# Varying a minibinder against a bacterial HEPN domain-containing protein

Target, a bacterial HEPN domain-containing protein: MEAKDFLEVAKRLLNSEDEADRRTSISRAYYAVFNQVKSFLANANIKLPKDAAGHEKAHQYLLNSGIQEARKLADALSNLRNNRNDADYELLSPKFPYDKKNCGLACFKAVQFFERFDKINRARVA

Starting binder: MSPDELEREAKEALRRAAERGLPDAAANLYLAIYFLRVAREEGDVSEARRIVERRLRIARERLRELE

Here is the predicted structure of the unmutated complex.
Amino acid sequence: MEAKDFLEVAKRLLNSEDEADRRTSISRAYYAVFNQVKSFLANANIKLPKDAAGHEKAHQYLLNSGIQEARKLADALSNLRNNRNDADYELLSPKFPYDKKNCGLACFKAVQFFERFDKINRARVA
Amino acid sequence: MSPDELEREAKEALRRAAERGLPDAAANLYLAIYFLRVAREEGDVSEARRIVERRLRIARERLRELE
Repeated sequence: MEAKDFLEVAKRLLNSEDEADRRTSISRAYYAVFNQVKSFLANANIKLPKDAAGHEKAHQYLLNSGIQEARKLADALSNLRNNRNDADYELLSPKFPYDKKNCGLACFKAVQFFERFDKINRARVA
Repeated sequence: MSPDELEREAKEALRRAAERGLPDAAANLYLAIYFLRVAREEGDVSEARRIVERRLRIARERLRELE
């Protein structure tokens, strides 16, 4: 199983007539991009902590790199994490609408994340 | 140091830092190496070289502290 398999789940669910499926699409979109960062680091034997610390470290490594492209990835990761938190936990007072348009935009952010991140994968150490 | 030599030294230090349990130093080097490779394709390596050199110096210091 690869990180982009979560993105394919997100794509299948983003147009569902069921809001729970659309919310799940956003959650899967975040986990796709997070697991891509985790896999990228694992290729160099770099392990993230478990739980919330691992999500924060993934964000911090990208943000604090001094690299403009990595900062863009960090911003996308943070935004999608916030979307996932809202989608998973804010049942009655969500911060944004879970219509097909907004879920599609979240999935599109994840697609762009993967496209930008493919350039990073070319720098892998053997 | 040439970009080729710098990249080779940075990759070696990266491998050592990951093996010796220095994930922050390893991650910072790994991202810096990526930036250098992208900058080389775009034809302006000045900033990327500086970042890699800094991360390499830090990683080597951390590795020496483990001796």

All structures and binding outcomes here are computed predictions, not measurements.

## 1. Positions 14, 15, 27 and 55

The first mutant changes the binder from L to Y at position 14, R to G at 15, A to L at 27 and R to E at 55. It is predicted to fall far short of the starting design, our reference.

In the reference, L14 touches target A44, A27 fits against target I46 and Y61, and R55 hydrogen-bonds to the backbone of target N64. The mutant cannot be placed reliably on the target. Larger side chains may crowd the interface, and glycine may loosen helix 1.

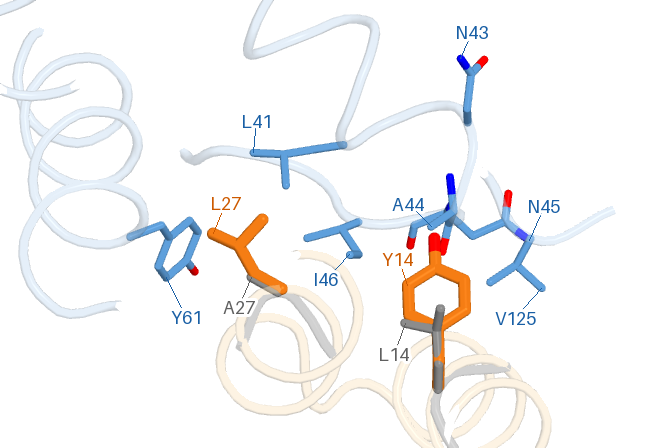
A27L and L14Y overlaid on the reference pose near target A44, I46 and Y61, with old side chains gray, new ones orange and target residues blue. Only one of the repeated predictions is pictured each time, with dashes for its possible hydrogen bonds; some don't hold up in repeat predictions, and the text doesn't count them.

## 2. Positions 31 and 35

The predicted outcome of L to W at position 31 and F to D at 35 is a large loss of binding.

Both sit in helix 2, where L31 nestles among target F40, Y61, L62 and S65, and F35 covers target I67. No dependable pose emerges. Tryptophan may be too bulky, while aspartate brings charge to a nonpolar surface.

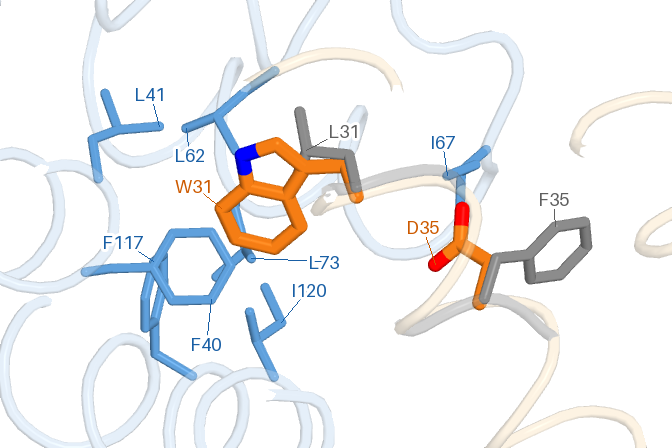
L31W and F35D overlaid on the reference pose near target F40, L62 and I67.

## 3. Positions 27 and 31

With A to L at position 27 and L to D at 31, the binder is expected to bind far less tightly.

The pose is again uncertain. Burying a carboxylate beside target F40 and L62 would be costly, and leucine may not fit where A27 meets target I46 and Y61.

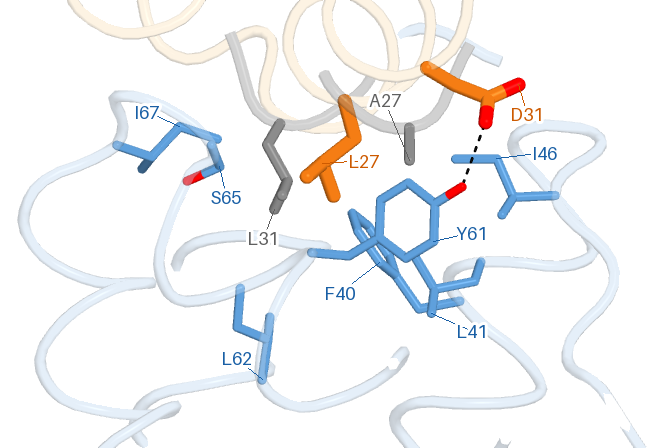
A27L and L31D with target F40, I46, Y61 and L62.

## 4. Positions 15, 30, 31 and 33

Substituting R to E at position 15, Y to R at 30, L to Q at 31 and I to Y at 33 makes predicted binding much weaker.

Binder Y30 lies against target F40, L41, A44 and I46 and hydrogen-bonds to the F40 backbone, whereas binder R15 and I33 make no lasting contact. The mutant has no trustworthy pose, plausibly because two central hydrophobic residues become polar together.

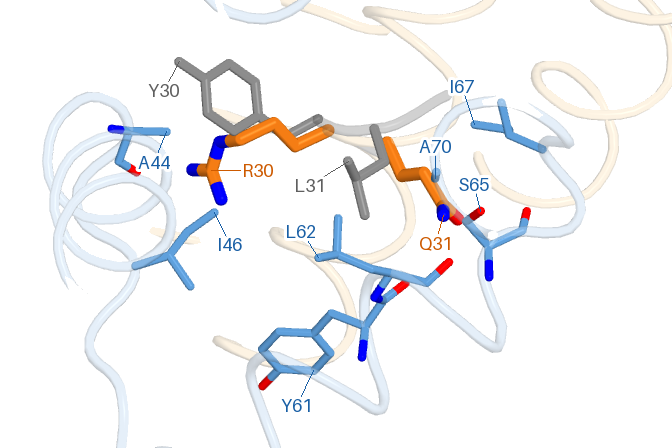
Y30R and L31Q overlaid on the reference pose near target A44, I46 and L62.

## 5. Positions 26 and 37

With A to V at position 26 and R to M at 37, the computed affinity falls.

In the reference, A26 touches target I46 and R37 touches target A123. Both replacements could make nonpolar contacts, but the mutant's placement is unreliable and the cause is unclear.

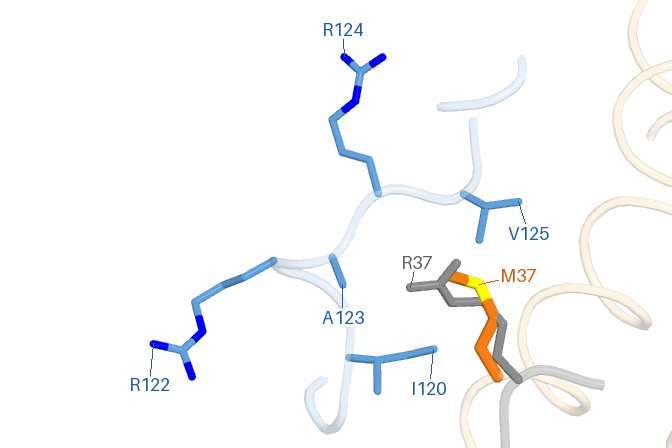
R37M with target I120, A123 and R124.

## 6. Positions 23 and 30

According to the model, P to D at position 23 with Y to F at 30 likely diminishes binding greatly.

Binder P23 only grazes the target. Phenylalanine keeps the ring of Y30 but lacks the hydroxyl that can bond to the target F40 backbone. This may matter, though no reliable pose is available to inspect.

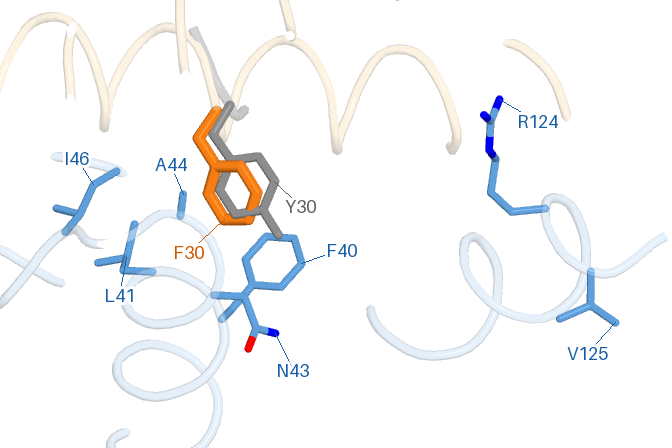
Y30F with target F40, L41 and A44.

## 7. Positions 28 and 55

Carrying N to P at position 28 and R to Q at 55, the binder is predicted to outperform the reference by a wide margin.

Binder N28 had no steady partner, whereas P28 rests against target N64. In helix 3, Q55 keeps the hydrogen bond to the target N64 backbone and adds one to that of S65. A compact ring and a neutral amide may suit this polar edge, although their contributions cannot be separated.

Elsewhere, binder Y34 reaches target N121, while contacts from binder A18 to target N45 and binder L31 to target Y61 fade, as does the hydrogen bond from binder Y30. Both substitutions carry forward into the new reference.

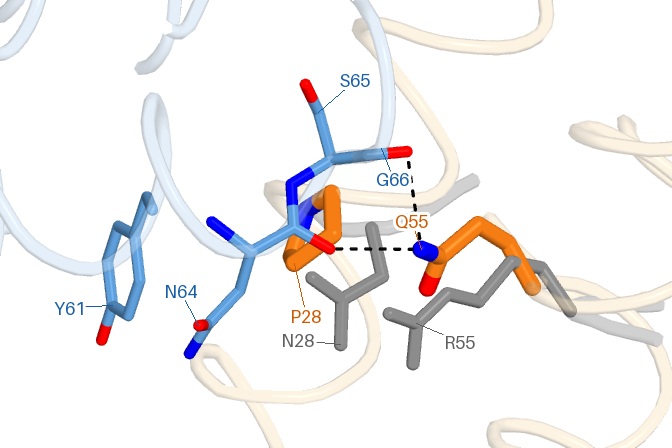
R55Q and N28P with target N64 and S65.

## 8. Positions 18, 23, 31 and 34

The modelled outcome of A to V at position 18, P to D at 23, L to I at 31 and Y to M at 34 is a gain in binding.

V18 in helix 1 now leans on target N45 and I46, and D23 on I46, where their predecessors only brushed the surface. I31 exchanges target F40 for Y61 while keeping L62 and S65. M34 keeps target F40 and trades N121 for I120 and R124, perhaps because a flexible chain follows this surface better than a ring.

Binder Y30 regains its hydrogen bond and F35 extends to target E69 and A70, although some packing against target I46 and Y61 is lost. All four substitutions join the reference, with the credit unresolved.

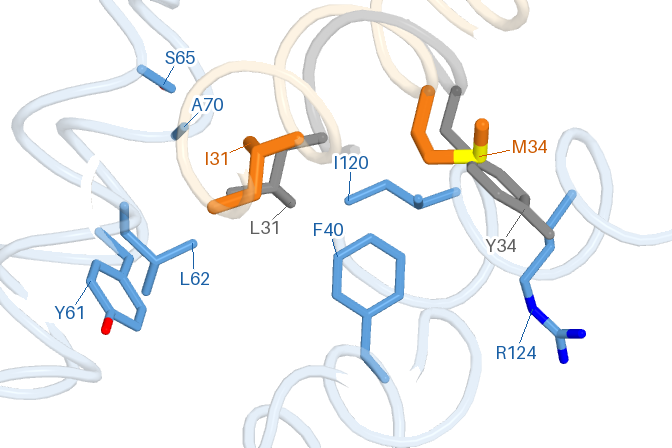
L31I and Y34M with target F40, Y61, L62 and I120.

## 9. Positions 28 and 30

With P to T at position 28 and Y to H at 30, the binder is expected to bind less tightly.

T28 touches target Y61 and S65 as well as N64, so broader contact need not help. H30 retains the hydrogen bond to target F40 but no longer reaches target L41. The smaller, more polar ring may cover this patch less well.

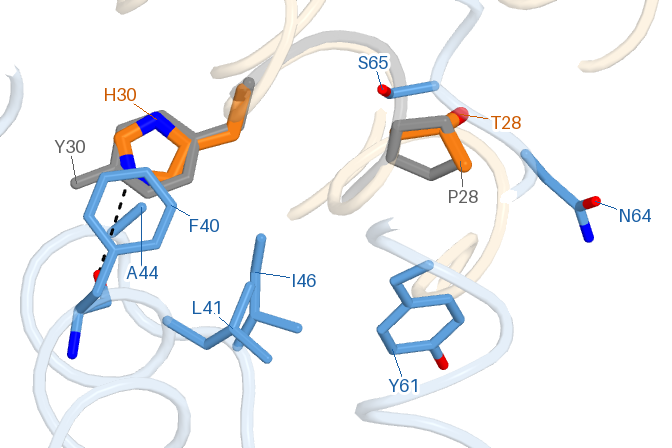
Y30H and P28T with target F40, L41 and N64.

## 10. Positions 7, 31, 34 and 49

Substituting E to L at position 7, I to L at 31, M to K at 34 and R to V at 49 makes predicted binding essentially no different.

Positions 7 and 49 stay out of the interface. L31 swaps target Y61 for F40, and K34 keeps target F40 and I120 while losing R124. Lysine's hydrocarbon stem probably stands in for methionine. Binder Y30 loses its hydrogen bond without evident net cost. The reference stands.

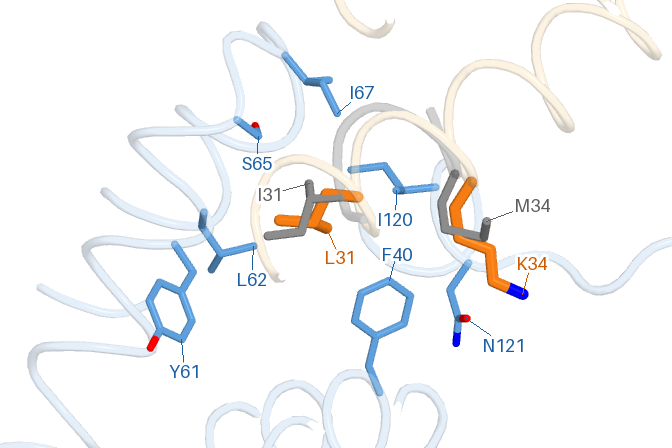
I31L and M34K with target F40, L62 and I120.

## 11. Positions 35 and 47

With F to K at position 35 and E to L at 47, the computed affinity stays about where it was.

Binder F35 spans target I67, E69, A70 and I120. K35 keeps I67 and forms a salt bridge with E69, which may offset the lost packing. Position 47 hardly participates, and the reference is retained.

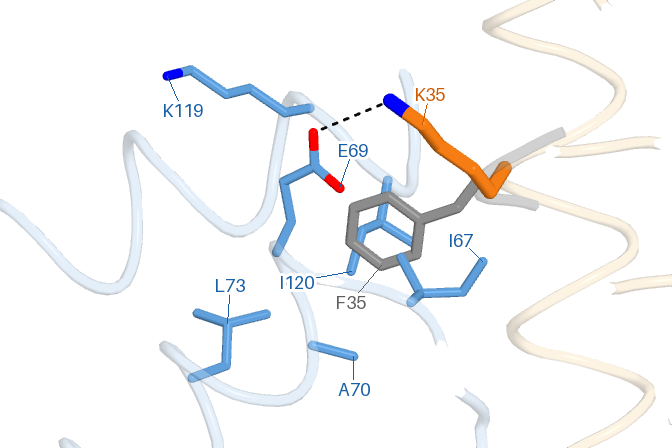
F35K with target I67, E69 and A70.

## 12. Positions 23, 27, 30 and 42

The model suggests that D to A at position 23, A to P at 27, Y to F at 30 and E to T at 42 together likely diminish binding sharply.

P27 and F30 keep their nonpolar partners, and the A23 backbone bonds to target Y61. However, binder D24 loses its hydrogen bond to Y61, F30 cannot bond to target F40, and T42 gives up the salt bridge to target K119. These polar losses may add up, and proline beside P28 may strain helix 2.

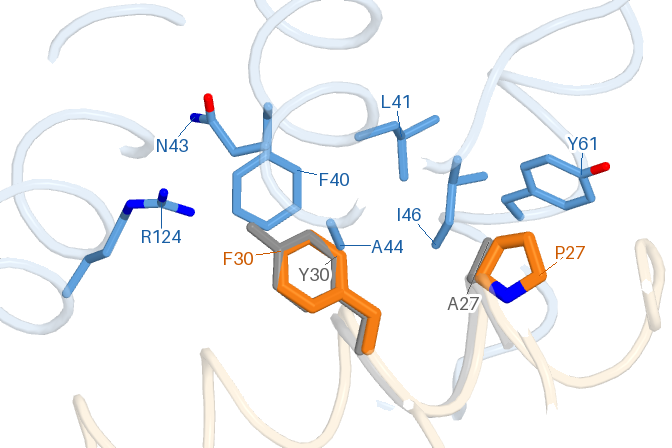
Y30F and A27P with target F40, I46 and Y61.

## 13. Positions 30, 47, 51 and 55

A mutant with Y to E at position 30, E to V at 47, I to M at 51 and Q to D at 55 is predicted to underperform the reference badly.

No convincing pose is found. In the reference, I51 lies against target G66 and I67, and Q55 bonds to the nearby target backbone. Aspartate is shorter than glutamine and cannot donate side-chain hydrogen bonds, one possible cause among several.

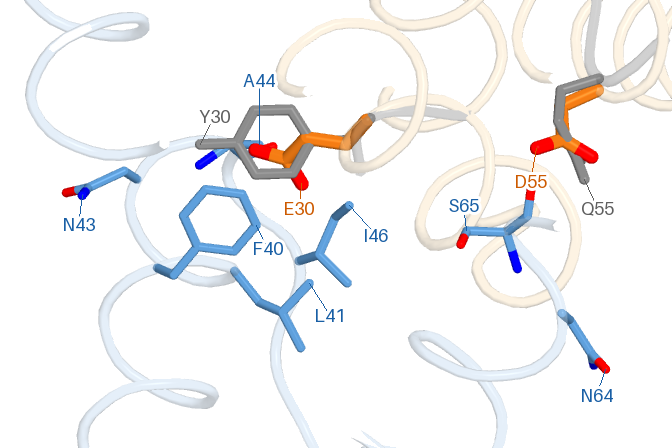
Y30E and Q55D overlaid on the reference pose near target F40, N64 and S65.

## 14. Positions 30 and 38

The predicted outcome of Y to D at position 30 and V to A at 38 is no real change in binding.

D30 abandons target F40, L41 and A44 but forms a salt bridge with target R124, while A38 still touches target K119. The new charge pair may compensate, so an aromatic ring at 30 appears not to be indispensable. Neither substitution is kept.

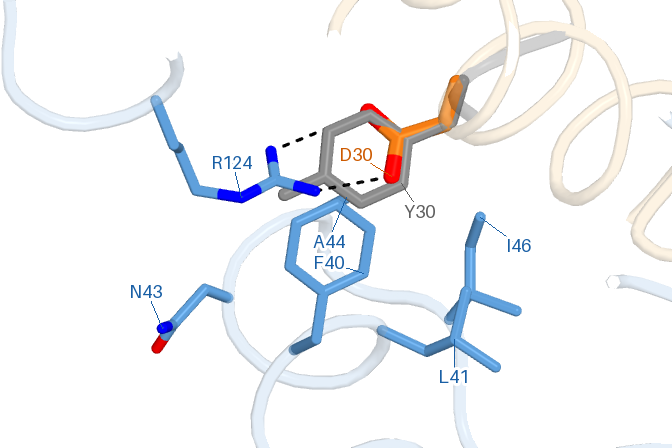
Y30D with target F40, A44 and R124.

## 15. Positions 30, 31, 35 and 51

With Y to L at position 30, I to M at 31, F to H at 35 and I to F at 51, the binder is expected to bind much less tightly.

L30 loses target L41 and the hydrogen bond to F40, and H35 retains only target I67. M31 trades target Y61 for F40, while F51 keeps the same partners. Binder R37 also loses its hydrogen bonds to the target A123 and A126 backbone. Accumulated losses probably explain the drop.

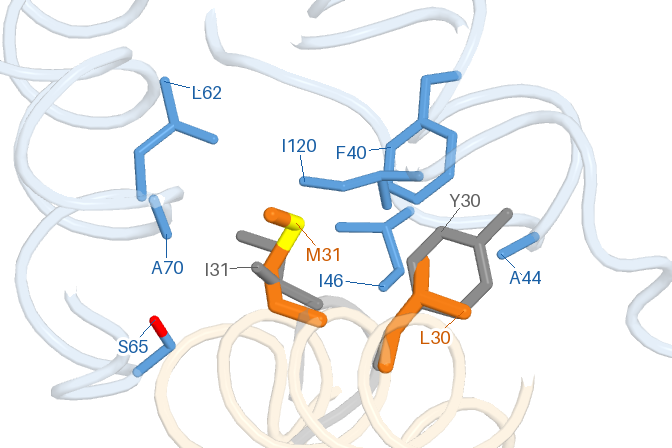
I31M and Y30L with target F40, A44 and L62.

## 16. Positions 35 and 37

Substituting F to Y at position 35 and R to H at 37 leaves predicted binding much the same.

Y35 touches only target I67, and H37 stays against target A123 without arginine's backbone hydrogen bonds. Binder Y30 and M34 also lose interactions. The contacts do not explain this tolerance, and the reference is unchanged.

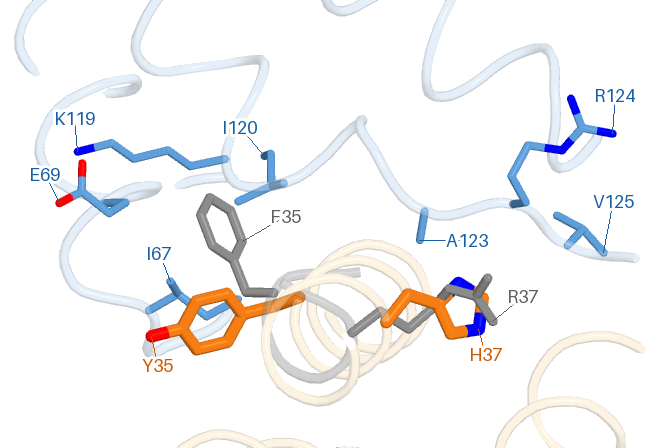
F35Y and R37H with target I67, E69 and A123.

## 17. Positions 30 and 32

With Y to M at position 30 and A to V at 32, the computed affinity falls steeply.

M30 still covers target F40, L41 and A44, but offers no polar interaction in place of tyrosine's. V32 adds target S65 to alanine's contact with I67, and binder E42 loses its salt bridge to target K119. The branched valine may shift helix 2 unfavorably.

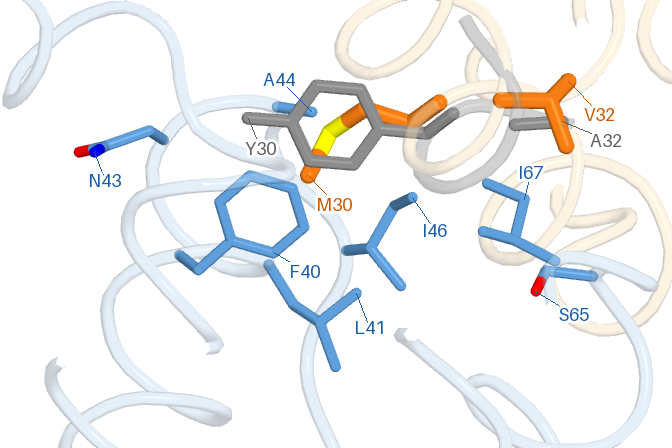
Y30M and A32V with target F40, S65 and I67.

## 18. Positions 26, 28, 30 and 37

By the model's account, A to S at position 26, P to E at 28, Y to F at 30 and R to F at 37 likely diminish binding severely.

The pose is unresolved. Binder A26 scarcely meets the target, but the other substitutions remove the proline beside target N64 and the groups that bond to the target backbone at F40, A123 and A126. The damage may be cumulative.

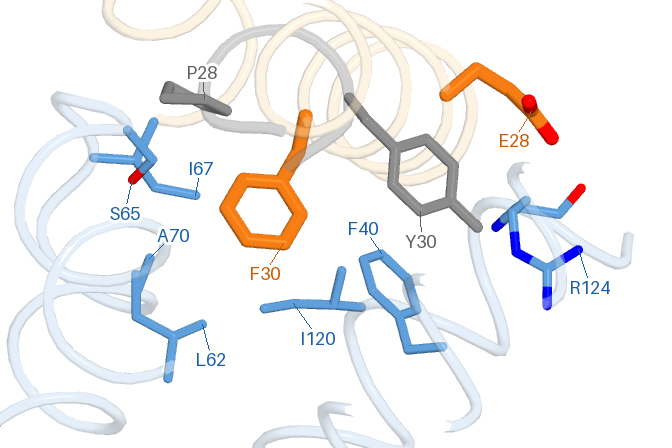
Y30F and P28E with target F40, S65 and R124.

## The final design and what the target favors

The best design is mutant 8, which includes the substitutions of mutant 7. It has a confidently modelled interface and is predicted to bind far better than the start.

Final binder: MSPDELEREAKEALRRAVERGLDDAAAPLYIAIMFLRVAREEGDVSEARRIVERQLRIARERLRELE

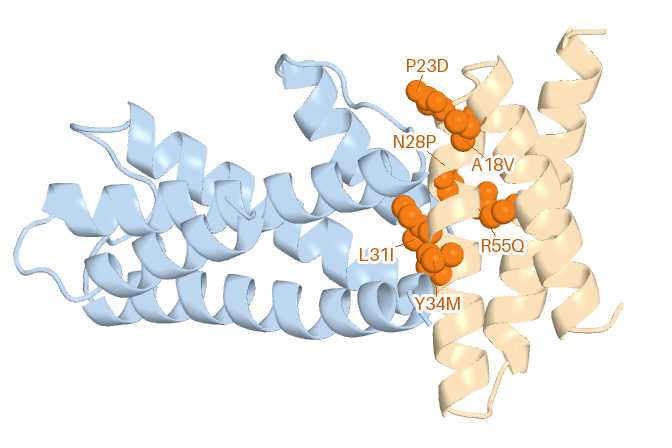
The final complex, with the target pale blue, the binder pale orange and side chains that differ from the start as orange spheres.

The predictions favor an interface carried by binder helix 2: alanine at 27 against target I46 and Y61, isoleucine or leucine at 31 against target L62 and S65, and a long flexible chain at 34 over target F40 and I120. Position 35 accepts phenylalanine, tyrosine or lysine beside target I67. Position 30 does best with tyrosine or with aspartate paired to target R124. Every mutant with a purely nonpolar residue there fares much worse, though always alongside other substitutions.

At the edges, the predictions favor P28 together with Q55 against target N64 and S65, and the best design keeps salt bridges from binder D24 to target K57 and binder E42 to target K119. Since no substitution is tested alone, the cautions are inferences: avoid enlarging binder positions 27 and 32, placing very bulky or polar groups at 31, and putting an acid at 55.